Side-chain swaps in a nanobody against structural protein P5

The target is bacterial structural protein P5, possibly a single domain of it: MDRMPRGIRNNNPGNIRHGEDWKGLAEDQPDDAFCTFVDPQYGIRAMGRVLLNYQRRHGINTVEGIVNRWAPPVENDTGAYVAHVAQRLGVNAEEPIVVTEHLEDLVTALIVHENGVNPYDVEVIMEGCQMARV

The starting nanobody, numbered sequentially along its chain, is: QVKLEESGGGLVQAGRSLRLSCAASEHLSSFYAMGWFRQAPGKERESVAVIYIGSGSTSYADSVKGRFTISRDNAKKTLYLQMNSLKPEDTAVYYCAALYPKSLDWNSWGQGTQVTVSS

Modelled complex:
């Protein structure tokens, strides 16, 4: 395939679906299922908002819990996903974490898993995550 | 965007049963959870029953526990609410809702179906 991954093409590396009035949505929405953002920083911000919301509203604060919510086993190999994310973060999958302290690493791991690649400079990741924190 | 369409509402005498259905336009495995909510006139919408699609776990509002049962049929892309021993206080518009894994909150809703329970 000679096209970019869908999430990268949409500036939506988390493949966030339509339904919420996200900051930074593009005026044109060419993908019927998934949002298109004006810049990747806004798509990354949306990922960060979702991850922070898991802890803040639902008390979910382990890699295992986060990944099971993000990519449930019905359509995913969630066990392998959990192991990959835990390894990248350097934590045990069942160990409580403070999500905002790991946000960039979480987002990066999810981008790689969702898209097969992380095309973004660390500055873009940091900017998007900082936007999610505020 | 998923389309959700409720059916099965109506006028029913207290003590009787109804079964609500919710047809989804996509496979239920796309969702983290689905649920039934209701809103009576002048009241806020409240959660009635939730099913977590992956685990099959369910939860119920205290006011319906033991009387209502949530279930689904994956092949038919349909969510159900079996409502037994209906009471006048169950009178409300009932909404089907879906929660995607990566959403902040319940953001996919049906149009609602009226349930009216007469004494």
């Amino acid at each position: 395939m000679d096209r970019m991954p869908r999430g990268i093409r949409n500036n939506n590396p988390g493949n966030i679906r339509h339904g919420e009035d996200w900051k930074g949505l593009a005026e044109d929405q060419p993908d019927d299922a998934f949002c298109t953002f004006v810049d990747p920083q806004y798509g990354i911000r949306a990922m960060g908002r979702v991850l922070l919301n898991y802890q803040r509203r639902h008390g979910i604060n382990t890699v295992e819990g986060i990944v099971n919510r993000w990519a449930p086993p019905v359509e995913n190999d969630t066990g392998a996903y959990v192991a990959h994310v835990a390894q990248r973060l350097g934590v045990n999958a069942e160990e409580p974490i403070v999500v905002t302290e790991h946000l960039e690493d979480l987002v990066t791991a999810l981008i790689v898993h969702e898209n097969g690649v992380n095309p973004y400079d660390v500055e873009v990741i940091m900017e998007g995550c900082q936007m999610a924190r505020v | 965007q998923v389309k959700l369409e409720e059916s099965g509402g109506g006028l029913v005498q207290a003590g009787r049963s109804l079964r609500l259905s919710c047809a989804a336009s996509e496979h239920l495995s796309s969702f983290y959870a689905m649920g039934w909510f209701r809103q009576a006139p002048g009241k806020e919408r409240e959660s009635v029953a939730v099913i977590y699609i992956g685990s099959g776990s369910t939860s119920y509002a205290d006011s319906v526990k033991g009387r209502f049962t949530i279930s689904r049929d994956n092949a038919k892309k349909t969510l159900y609410l079996q409502m037994n021993s209906l009471k006048p206080e169950d009178t409300a518009v009932y909404y089907c809702a879906a929660l995607y894994p990566k959403s902040l909150d319940w953001n996919s809703w049906g149009q609602g179906t009226q349930v009216t329970v007469s004494s």

Every structure and binding outcome here comes from prediction, and none from measurement.

Does p.Pro101Ile, in the binder's CDR3 loop, improve binding, or is it a liability? It is predicted to be a serious liability. In the parent, meaning the best design so far, Pro101 rests against target Pro72 and makes a backbone hydrogen bond to target Tyr54. With isoleucine, the binder can no longer be placed reliably on the target. Proline restricts the backbone, so it may hold the loop in a useful shape, and isoleucine may offer nothing to offset its loss. Proline stays.

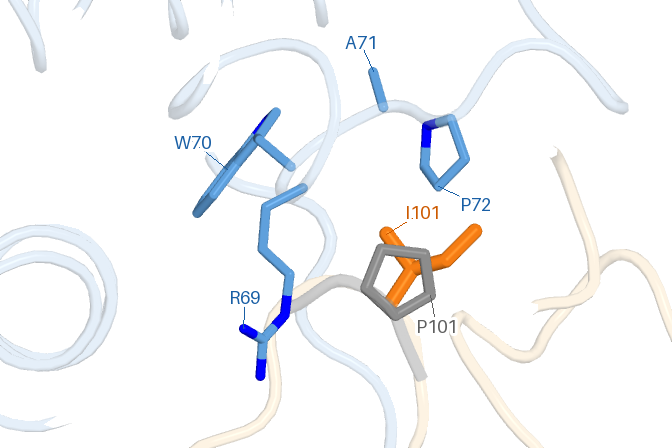
The p.Pro101Ile swap, with the old side chain in gray, the new one in orange, and target Arg69, Trp70, Ala71 and Pro72 in blue. Throughout, dashed lines are the polar contacts of just the one model drawn; the text goes by what most predictions agree on, which may be fewer bonds.

How does the p.Trp106Tyr variant stack up against the parent? Roughly level in predicted binding. This binder position is also in CDR3, but neither aromatic side chain keeps a lasting contact with the target, which probably explains why the smaller ring matters so little. The swap is not kept.

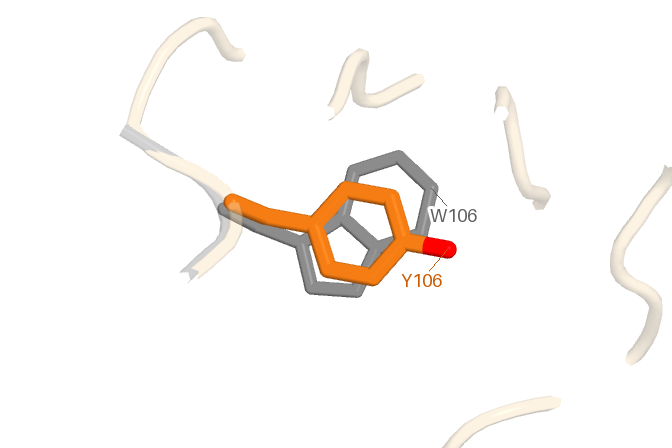
The p.Trp106Tyr swap, with no target residue near enough to draw.

True or false: p.Pro101Trp weakens the nanobody's hold on the target. False; predicted binding barely shifts. The backbone hydrogen bond to target Tyr54 disappears, but where proline leaned on target Pro72, tryptophan spreads across Arg69, Trp70, Ala71, Pro72 and Pro73. Its broad ring plausibly makes up for what is lost, without a net gain. The parent keeps Pro101.

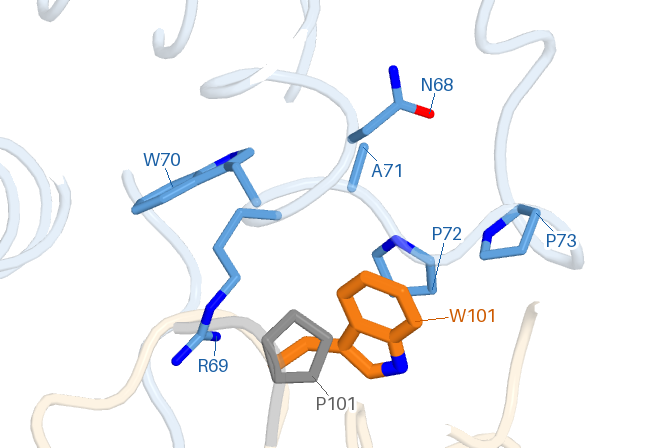
The p.Pro101Trp swap beside the target stretch from Asn68 to Pro73.

In which direction does p.Tyr32Trp, in the binder's CDR1 loop, push binding? Upward, according to the prediction. Tyrosine lies against Arg69 in a target helix, and tryptophan keeps that contact while also reaching target Asn68 and Pro72. Flat aromatic faces pair well with arginine and proline, so the larger ring probably helps by covering more of this patch. This variant becomes the parent.

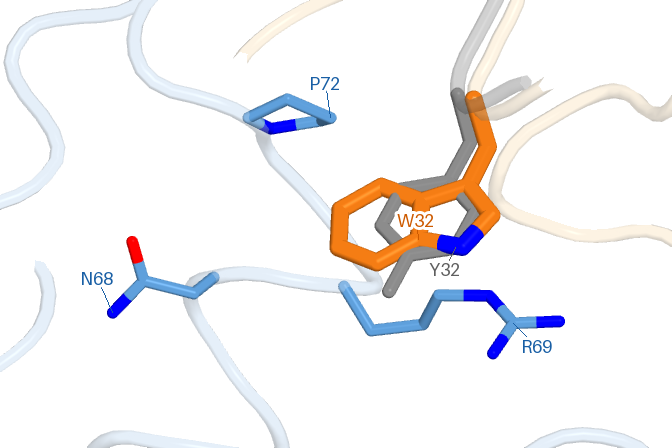
The p.Tyr32Trp swap with target Asn68, Arg69 and Pro72.

Is p.Trp106Tyr worth pursuing now that the binder carries Trp32? Not for binding, which is predicted to be about the same. Neither residue at position 106 engages the target steadily. Nearby, binder Leu104 loses a backbone hydrogen bond that it makes to target Glu20 in this parent, apparently at little cost. Trp106 remains in the binder.

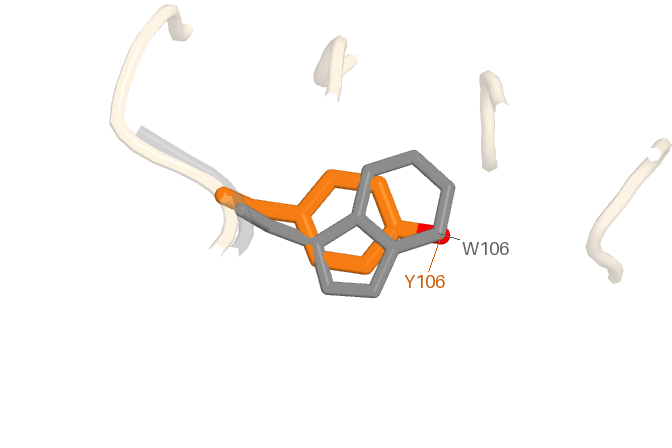
The p.Trp106Tyr swap, with no target residue in drawing range.

Does p.Leu104His, in CDR3, help binding or hurt it? It hurts predicted binding badly. The parent's Leu104 nestles among target Glu20, Trp22, Val50 and Asn53, with backbone hydrogen bonds to Glu20 and Asn53. The histidine variant yields no trustworthy bound arrangement, so its contacts cannot be read. A reasonable inference is that a polar ring is a poor substitute for leucine beside the target's hydrophobic Trp22 and Val50. The swap is dropped.

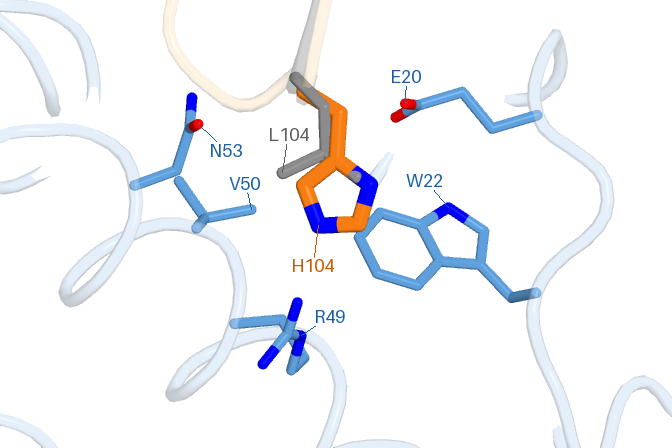
The p.Leu104His swap among target Glu20, Trp22, Arg49, Val50 and Asn53.

Where does the p.Leu104Pro variant stand against the parent? Far behind it in predicted binding. Leucine's snug fit again gives way to an uncertain placement of the binder. Proline is nonpolar, but it has less reach, constrains the loop and lacks the amide hydrogen that a backbone donates. It could therefore disturb both the packing and the hydrogen bonding. The parent is unchanged.

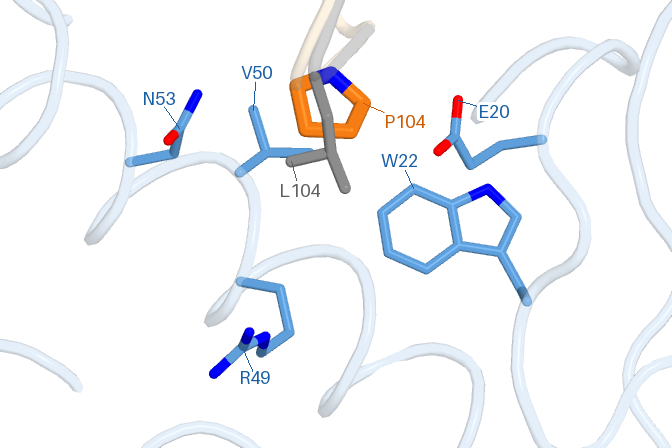
The p.Leu104Pro swap with target Glu20, Trp22, Arg49, Val50 and Asn53.

True or false: p.Leu104Phe makes the nanobody a weaker binder. True; it is predicted to be much weaker. Phenylalanine still touches target Trp22 and Asn53, but leucine's contacts with target Glu20 and Val50 are gone, as are its backbone hydrogen bonds. Hydrophobicity alone seems insufficient, perhaps because a rigid ring cannot settle where a branched aliphatic chain does. Leucine stays.

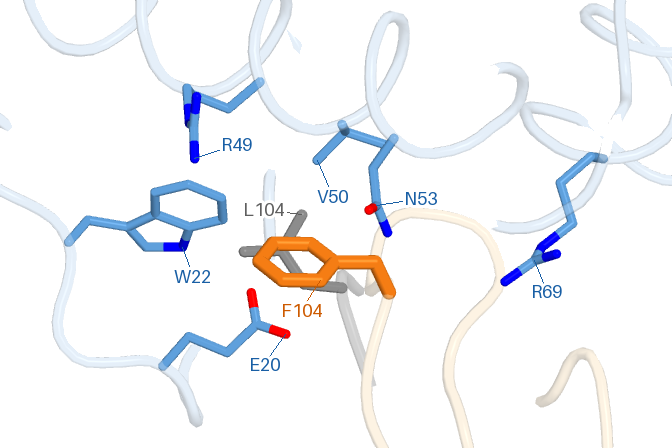
The p.Leu104Phe swap with target residues including Glu20, Trp22, Val50 and Asn53.

Which way does p.Tyr100Trp, in CDR3, move binding? Hardly at all; the prediction stays put. Binder Tyr100 lies against Arg17 in a target loop, and tryptophan does the same without finding another partner. Either ring seems to give that arginine enough surface, and the parent retains tyrosine.

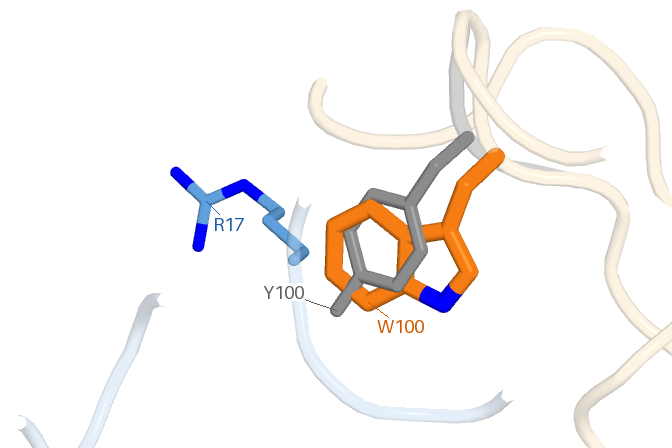
The p.Tyr100Trp swap next to target Arg17.

Is the p.Pro101Lys variant worth pursuing? No, it is expected to bind far worse. Where proline engages target Tyr54 and Pro72, lysine leaves no dependable picture of the complex. Like isoleucine, it may give up proline's rigidity without supplying the broad contact that tryptophan offers in exchange. The swap is set aside.

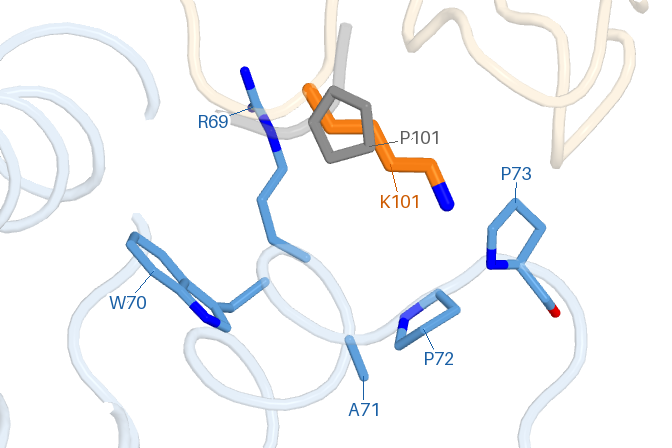
The p.Pro101Lys swap beside the target stretch from Arg69 to Pro73.

Is p.Leu104Arg an improvement or a liability? A liability for predicted binding, though milder than the earlier swaps here. Arginine preserves leucine's backbone hydrogen bonds to target Glu20 and Asn53, lies along target Trp22, Arg49, Val50 and Asn53, and adds a salt bridge to Glu20. But it also brings its positive charge close to that of Arg49. Its flexible aliphatic stem may partly imitate leucine, while repulsion may outweigh the new bridge. The binder keeps Leu104.

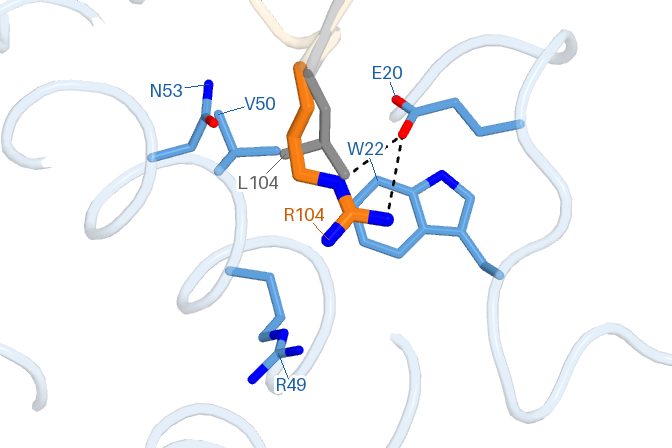
The p.Leu104Arg swap amid target Glu20, Trp22, Arg49, Val50 and Asn53.

How does the CDR1 variant p.Ser30Ile compare with the parent? It comes out ahead in predicted binding. Serine only grazes target Arg17 and Glu75, whereas isoleucine settles against Arg17. An arginine has a hydrocarbon stem as well as a charged tip, so a larger nonpolar neighbor may help by burying some of that surface. The new parent carries both Ile30 and Trp32.

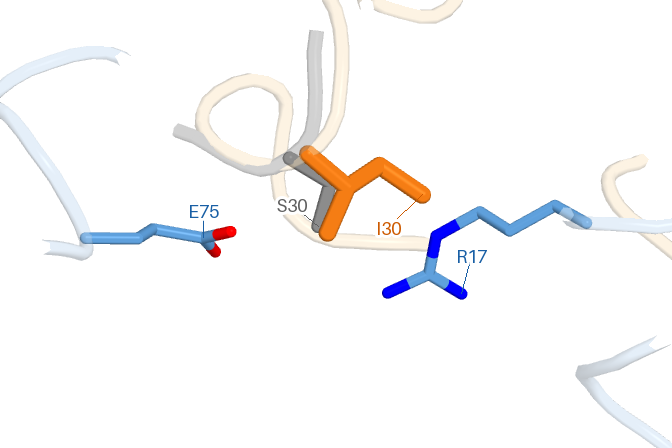
The p.Ser30Ile swap with target Arg17 and Glu75.

True or false: p.Trp106Tyr weakens binding in this new parent. False; the computed binding is little changed. Binder position 106 still has no stable partner on the target with either ring. Binder Leu104 stops pressing against target Glu20, but that loss appears tolerable. The swap is not carried forward.

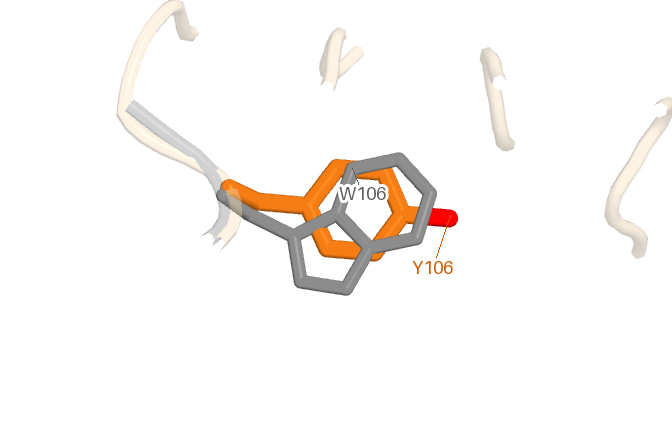
The p.Trp106Tyr swap, with no target residue close enough to appear.

In which direction does p.Lys102Arg, in CDR3, push binding? Predicted binding goes up. Lysine forms a salt bridge with target Glu114, hydrogen-bonds to the backbone of target Gly14, and rests against target Ile16 and Trp70. Arginine gives up the Ile16 contact, keeps the others, and adds a hydrogen bond to the backbone of Trp70. Its guanidinium group can donate hydrogen bonds in several directions while retaining the positive charge, which likely accounts for the gain. Arg102 joins the parent.

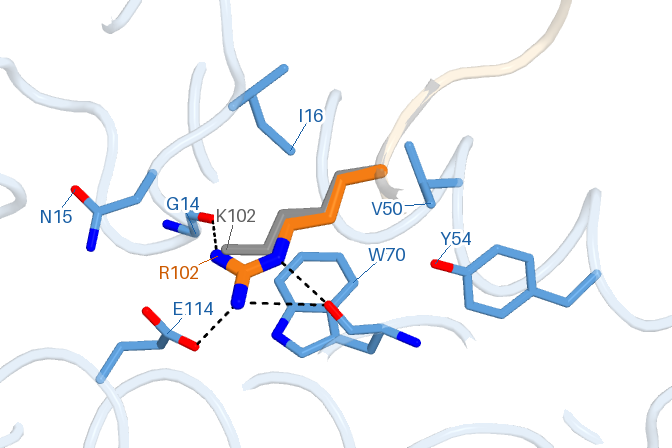
The p.Lys102Arg swap with target residues including Gly14, Ile16, Trp70 and Glu114.

Is p.Arg102Asn worth taking further? No, the variant is predicted to bind much more weakly. Asparagine hydrogen-bonds to the target backbone at Gly14 and Asn15 and touches target Ile16 and Trp70, but the salt bridge to target Glu114 and the hydrogen bond to Trp70 are lost. Since lysine also lacks that Trp70 bond, the missing charge and reach are the likelier cause of so large a drop. Arginine stays.

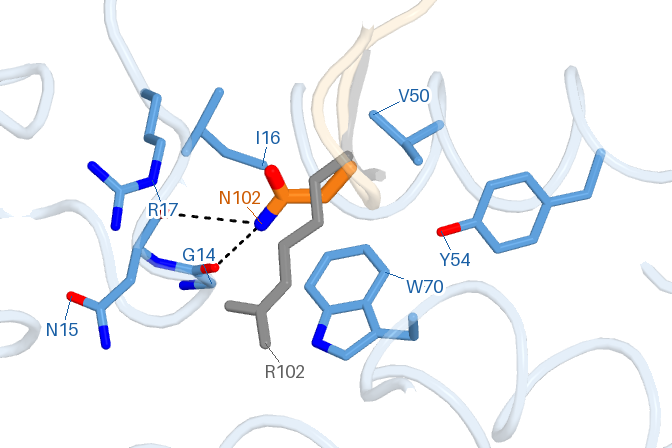
The p.Arg102Asn swap with target residues including Gly14, Asn15, Ile16 and Trp70.

Does p.Asn107Phe, in CDR3, improve binding or set it back? Neither; it is neutral in the prediction. Asparagine and phenylalanine both sit against target Gly19, so the added ring finds no new partner. Binder Leu104 also loses its backbone hydrogen bond to target Asn53, and the contacts do not reveal whether that loss is minor or offset. The parent keeps Asn107.

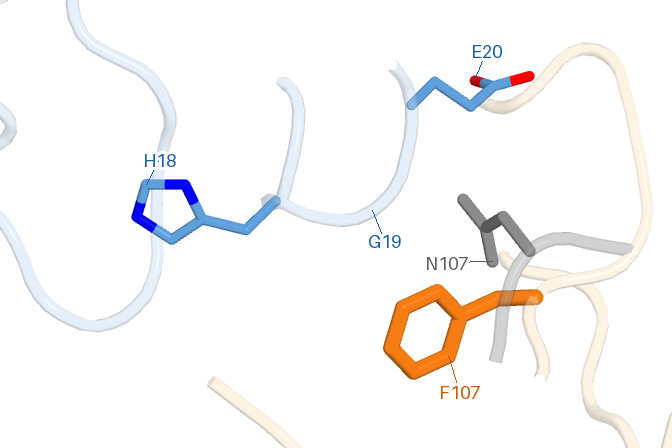
The p.Asn107Phe swap beside target His18, Gly19 and Glu20.

The best design overall combines p.Ser30Ile, p.Tyr32Trp and p.Lys102Arg. Its interface is modelled with confidence, and it is predicted to bind far better than the starting nanobody.

Its sequence is: QVKLEESGGGLVQAGRSLRLSCAASEHLSIFWAMGWFRQAPGKERESVAVIYIGSGSTSYADSVKGRFTISRDNAKKTLYLQMNSLKPEDTAVYYCAALYPRSLDWNSWGQGTQVTVSS

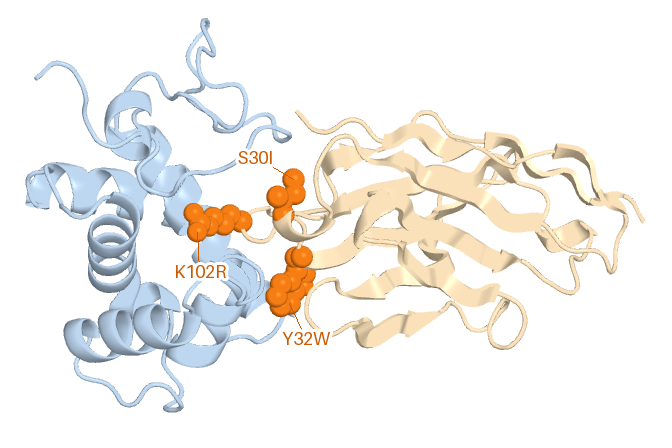
The whole final complex, with the target in pale blue, the binder in pale orange, and the swapped side chains Ile30, Trp32 and Arg102 as orange spheres.

So what does this target want from a binder? The predictions favor an interface carried by binder positions 101, 102 and 104 in CDR3. At 102 they favor a long, positive side chain, preferably arginine, that reaches target Glu114 and the backbone at Gly14 and Trp70. At 104 they favor leucine, whose aliphatic shape appears to suit target Trp22, Val50 and Asn53. At 101, proline serves beside target Tyr54 and Pro72, and tryptophan does about as well through wider contact.

In CDR1, the predictions reward more nonpolar surface, with isoleucine at 30 against target Arg17 and tryptophan at 32 against target Arg69 and Pro72. They are indifferent to the aromatic swaps tried at binder positions 100, 106 and 107. They argue against isoleucine or lysine at 101, the short, neutral asparagine at 102, and, at 104, either a ring or a positive charge close to target Arg49.